The target is uroporphyrinogen-III synthase from Gammaproteobacteria.

Target sequence: MTSAAAAIPLLITRPAGKADYLLAALDEAGTGYLYQPLITTAQVTISPHDVQQLQQADAIVFVSVSAVSCLQQQLDGALLKAPLYAVGQTTASALQRWLGREVSVPDDQRSEGLLTLPKLQQVAGKQIVVVRGNAGRELIKQGLTARGASVRYVQSYKRLPLPLDGALLCQQWQLAGIRCIVATSNEILQQLFTLVGPEHMHWLQSCDWILVSPRMRDSALALGISDDKIRLAENANDSALLAAISQQLREYQ

Starting minibinder sequence: MNEGRKVLLEVEFTSTNGKELDKNYNKYLFEILEAPNKIPIVAVAIYAKNPDGTHSFYIHVEEL

Every structure and binding outcome here is a computer prediction, with nothing measured in the lab.

Q: The binder's K49 forms a salt bridge with target D27, lies against G32 and Y33, and hydrogen-bonds to the backbones of D27 and Y33. Would the binder bind better or worse after K49E?

A: Far worse, the prediction says, and the candidate has no reliable placement on the target. Glutamate puts a negative charge beside target D27, probably turning attraction into repulsion. The starting design stays.

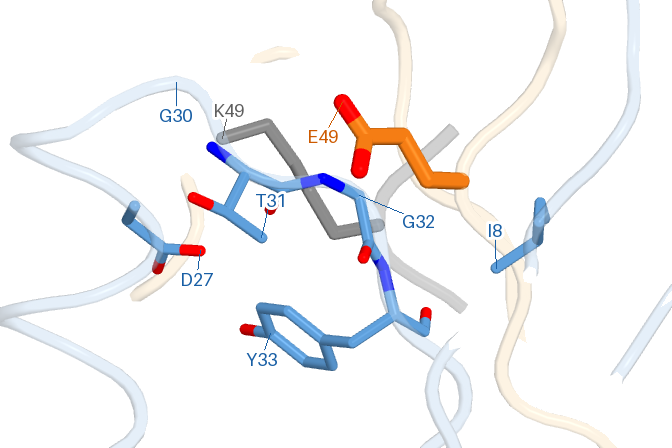
K49E laid onto the earlier design's pose, with the old side chain gray, the new one orange, and target residues including D27 and Y33 blue. Dashes in these pictures mark polar contacts in a single prediction; the text follows the consensus of the predictions, so the two can differ.

Q: On the same binder strand, A45 hydrogen-bonds through its backbone to target Q36, I46 nestles against target L34, L169 and Q172, and A48 grazes target I8, Y33 and L34. Does A45H+I46Y+A48W strengthen the binder's hold?

A: No, predicted binding gets weaker, and no dependable complex emerges. Three bulkier side chains may crowd a strand that runs close to the target, though the blame can't be pinned on any one.

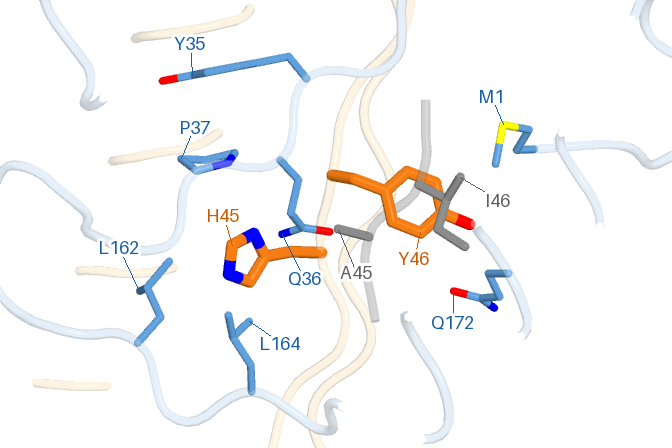
I46Y and A45H, with target residues including Y35, Q36 and Q172.

Q: Binder L29 only brushes target L162, while binder A43 makes backbone hydrogen bonds with target P163 and D165. How would binding shift with L29I+A43I?

A: It would likely weaken, and the binder's position becomes uncertain. Isoleucine branches right next to the backbone, which could hinder the close pairing at 43 or suit the helix less well at 29.

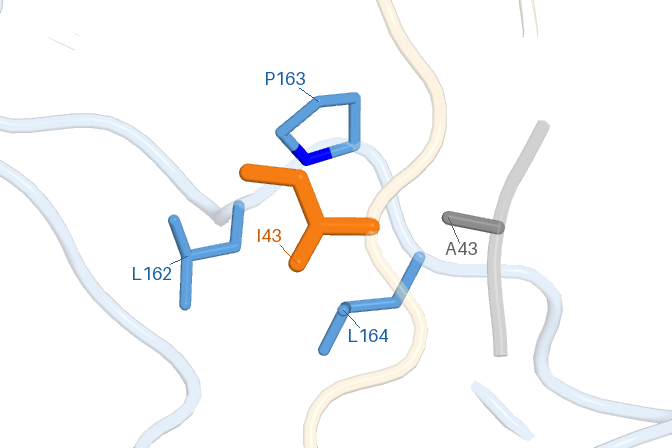
A43I beside target L162, P163 and L164.

Q: Binder Y47 rests against target Y33 and Y35 and pairs with the backbone of Y35. Would binding be better or worse after Y47T?

A: Worse, according to the model, which finds no convincing arrangement for the pair. Threonine suits a strand, but is probably too short to replace a ring spanning two target tyrosines.

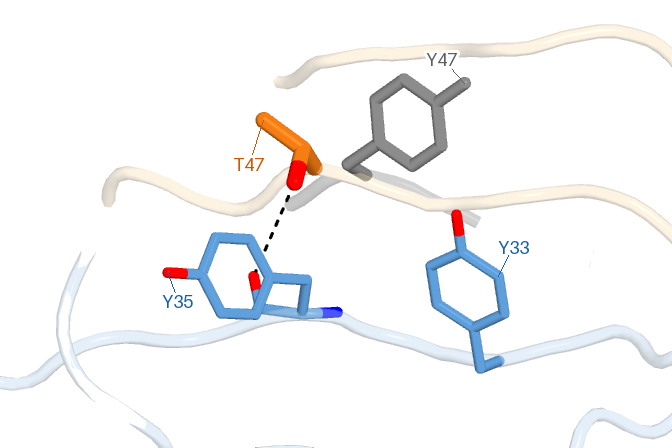
Y47T beside target Y33 and Y35.

Q: Binder I46 sits among target L34, L169 and Q172. Does trimming it with I46V tighten the hold?

A: No, binding is predicted to weaken, and the new contacts can't be read with confidence. Valine is just one carbon smaller, which suggests that this largely nonpolar spot needs to be well filled.

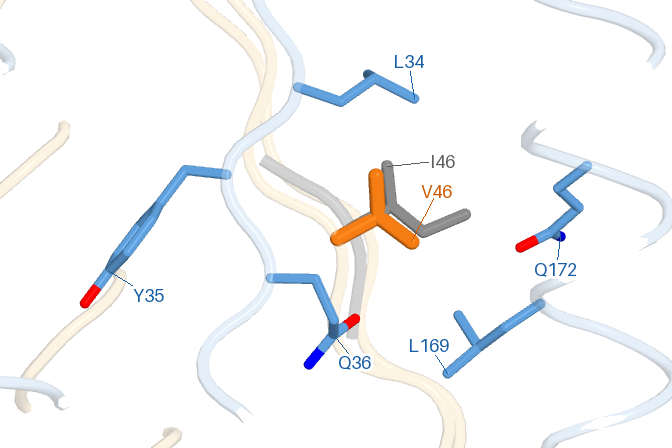
I46V, with target residues including L34, L169 and Q172.

Q: The best design so far is still the starting one, with its K49 paired to target D27. How would binding shift if it took on K49R?

A: It would probably strengthen, so K49R is carried forward. Arginine keeps the salt bridge to target D27 and the backbone pairing with Y33, lies along G30 and T31, and hydrogen-bonds to the G30 backbone. Its longer, broader side chain seems to reach more of this target loop while preserving the positive charge.

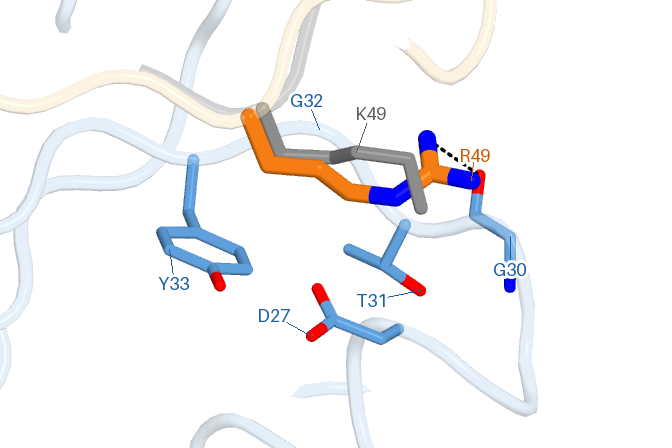
K49R, with target residues including D27, G30, T31 and Y33.

Q: Binder V42 leans on target D165, binder A43 pairs with the backbone of target P163 and D165, and binder R49 engages target D27 and the nearby loop. Would V42I+A43T+R49K bind better or worse?

A: Far worse in the prediction, with no trustworthy docking. Lysine undoes the previous gain, and larger side chains at 42 and 43 may obstruct the backbone pairing. Both candidates with a branched residue at 43 lose ground, but neither tests it alone.

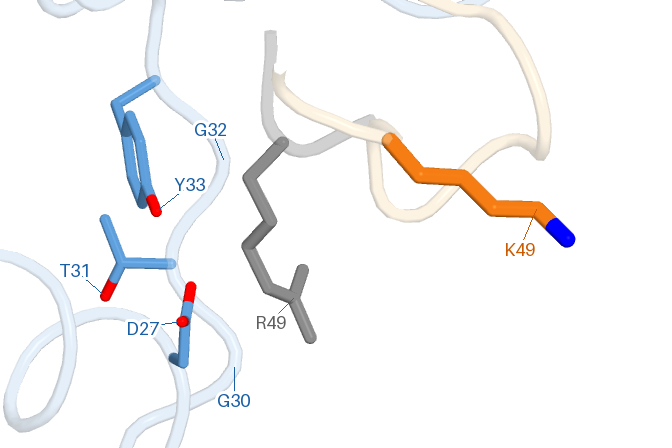
R49K laid onto the earlier design's pose, near target D27, G30 and Y33.

Q: The ring of binder Y47 contacts both Y33 and Y35 on the target. Does Y47V strengthen binding?

A: No, modelled binding gets weaker. Valine keeps the backbone pairing and contact with target Y35 but no longer reaches Y33, and elsewhere binder I32 loses touch with target P163. Together with Y47T, this suggests that the ring's reach matters, since a small replacement falls short whether polar or nonpolar.

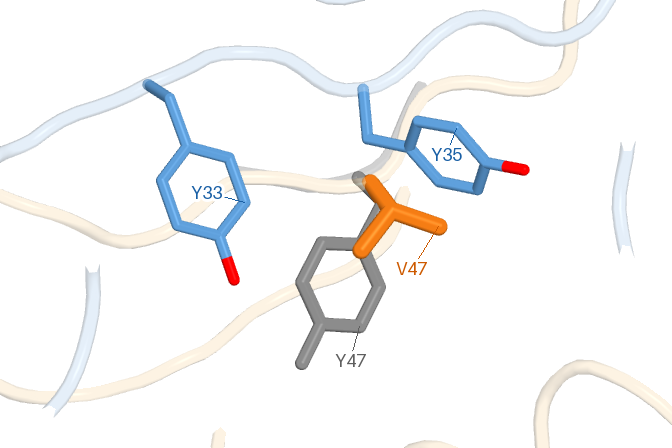
Y47V beside target Y33 and Y35.

Q: P36, in the binder's helix, has no lasting contact with the target. How would binding respond to P36A?

A: It is predicted to strengthen greatly, and P36A joins K49R in the best design so far. The alanine settles against target P163. Proline lacks the backbone NH used in helical hydrogen bonds, so the gain may reflect a more regular helix as well as the new contact.

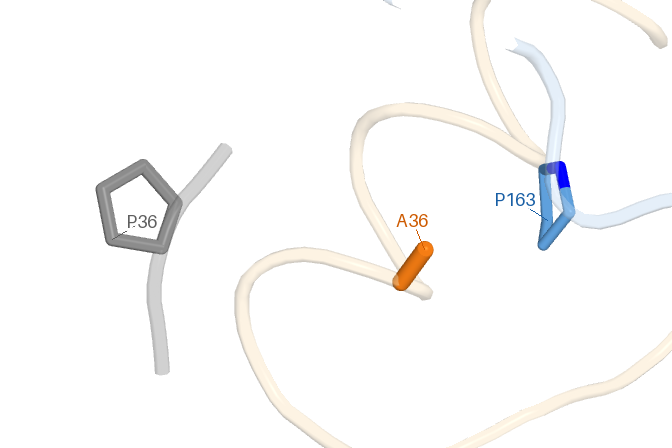
P36A beside target P163, with the old binder laid onto the new pose.

Q: Binder F30, on the same helix, just skims target T41. Would the binder do better or worse after F30N?

A: Neither, as predicted binding is about the same, and the mutation is not kept. Asparagine lightly touches target T40 and T41, while binder Y25 picks up a contact with target P37. The aromatic ring apparently contributes little here.

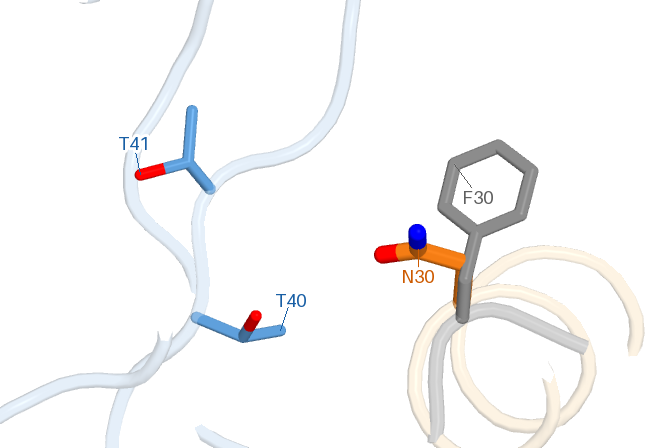
F30N near target T40 and T41.

Q: Binder A36 meets target P163, binder V42 meets target D165, and binder R49 bridges to target D27. Does A36V+V42E+R49K improve the grip?

A: No, computed binding gets much weaker, leaving no clear bound arrangement. Glutamate at 42 could be repelled by target D165, and valine at 36 is bulkier and less suited to a helix than alanine. Neither effect can be separated from the return to lysine.

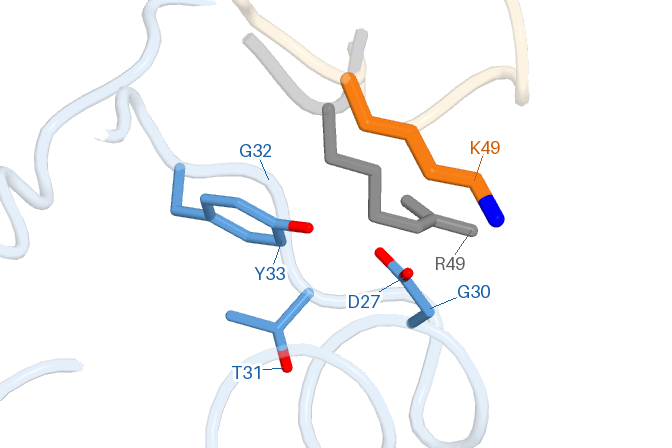
R49K, with target residues including D27, G30 and Y33.

Q: In the best design so far, V44 lies against target L168. How would binding shift with V44N?

A: It would likely weaken. Asparagine still touches target L168 and adds a hydrogen bond to Q172. Elsewhere, binder Y25 meets target Y35, and binder D22 comes near the like-charged target D27. The new hydrogen bond probably doesn't repay the cost of pulling a polar amide out of water and setting it against leucine.

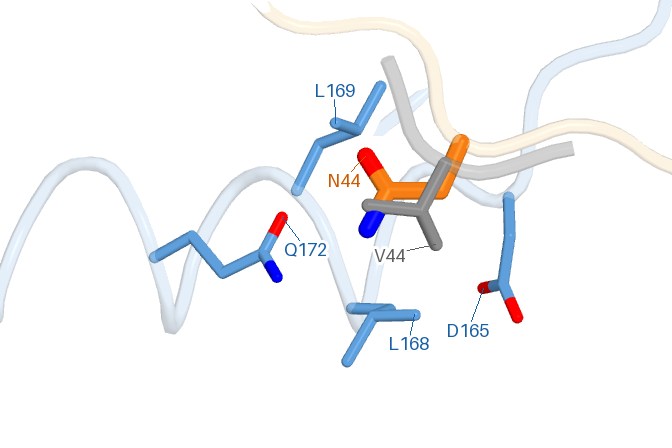
V44N among target D165, L168, L169 and Q172.

Q: Binder R49 contacts target D27, G30, T31 and Y33. Would binding be better or worse after R49F?

A: Far worse, the model predicts. The binder docks differently, with F49 against target T40, L160 and P163. Phenylalanine offers neither a positive charge nor side-chain hydrogen bonds, which may be why the original placement is lost.

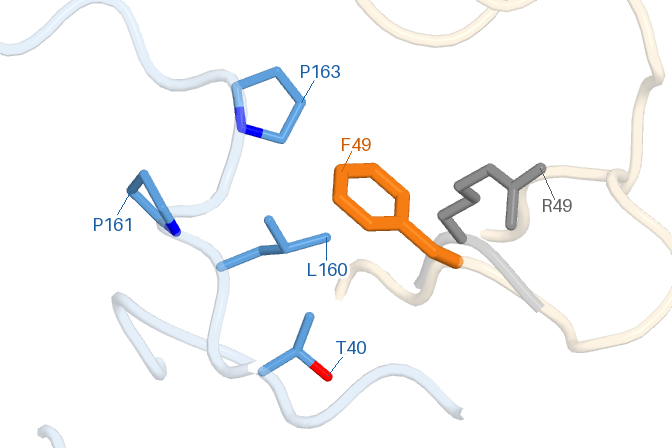
R49F near target T40, L160 and P163, with the old binder laid onto the new pose.

Q: On the binder's helix, D22 makes only glancing contact with target L23, and N37 has no consistent partner. Does D22L+N37E strengthen the hold?

A: Yes, predicted binding strengthens, and both mutations are carried forward. L22 tucks against target D20, L23 and Y35, and E37 forms a salt bridge with target K158. Binder Y25 gains contact with target Y35 and P37, and binder L29 with P37, although binder R49 loses its contact and salt bridge with target D27. Replacing an acid near target D20 with a nonpolar side chain could help, as could the new charge pair, but their shares are unknown.

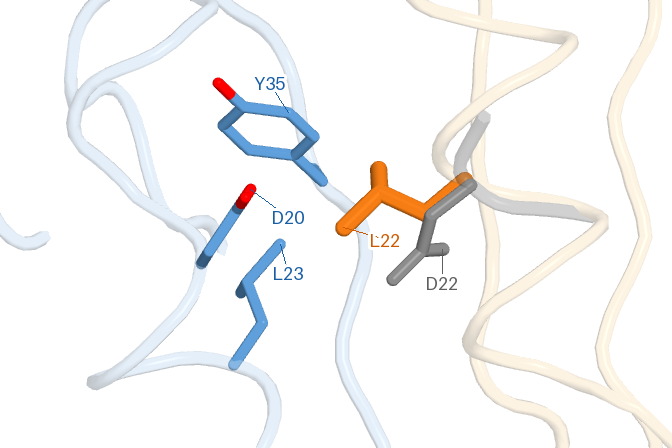
D22L beside target D20, L23 and Y35.

Q: Binder F30 now grazes target T40 and A42, binder L33 rests on target T40 and L160, and binder R49 lies along target G30, T31 and Y33. How would binding shift with F30V+L33A+R49K?

A: It would probably strengthen, and all three mutations are kept. V30 meets target A42, A33 holds on to target L160, and K49 restores the salt bridge with target D27. Binder E37 also reaches target L160, while binder Y25 and L29 give up their recently gained contacts. Smaller side chains may let the helix seat differently, and the recovered salt bridge may help. Since arginine beat lysine when tested alone, this doesn't establish lysine as the better residue.

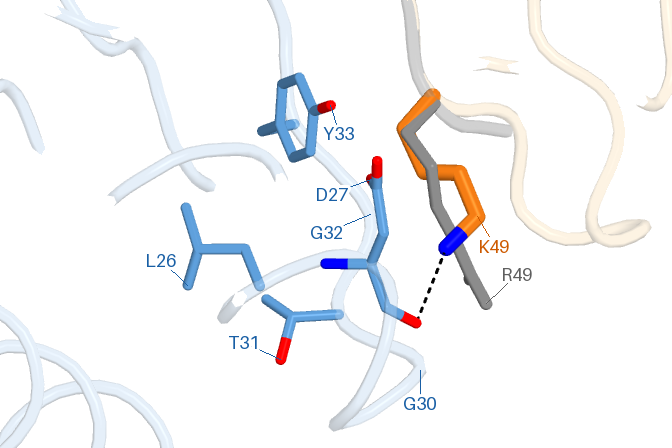
R49K, with target residues including D27, G32 and Y33.

The best design overall is the starting sequence with D22L+F30V+L33A+P36A+N37E, and position 49 back at lysine. It is predicted to bind far better than the start, with a confidently modelled interface.

Final sequence: MNEGRKVLLEVEFTSTNGKELLKNYNKYLVEIAEAAEKIPIVAVAIYAKNPDGTHSFYIHVEEL

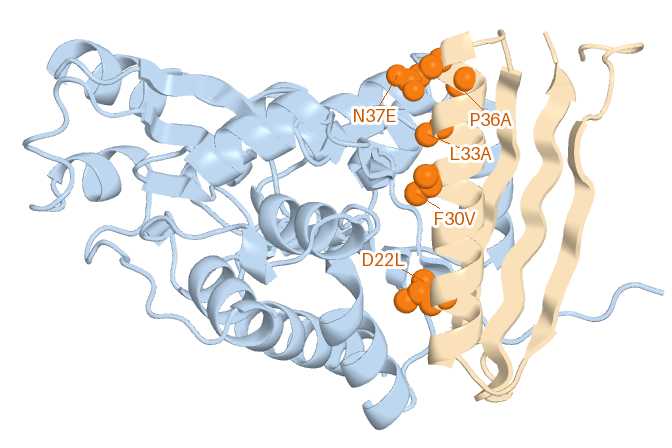
The whole final complex, with the target pale blue, the binder pale orange, and side chains that differ from the start as orange spheres.

The predictions favor a binder whose strand, from 41 to 49, makes backbone hydrogen bonds to two stretches of the target, Y33 to Q36 and P163 to D165. That strand does best with nonpolar valine at 44, isoleucine at 46, and tyrosine at 47 to span target Y33 and Y35. Position 49 calls for lysine or arginine near target D27.

On the binder's helix, they favor alanine over proline at 36, against target P163. Leucine at 22, glutamate at 37 facing target K158, and smaller side chains at 30 and 33 are supported only in combination, and position 30 appears tolerant.

They argue against an acidic or aromatic residue at 49, shorter side chains at 46 or 47, and a polar one at 44. With less certainty, because those mutations came in groups, they also discourage an acid at 42 and extra bulk at the strand's alanines, 43, 45 and 48.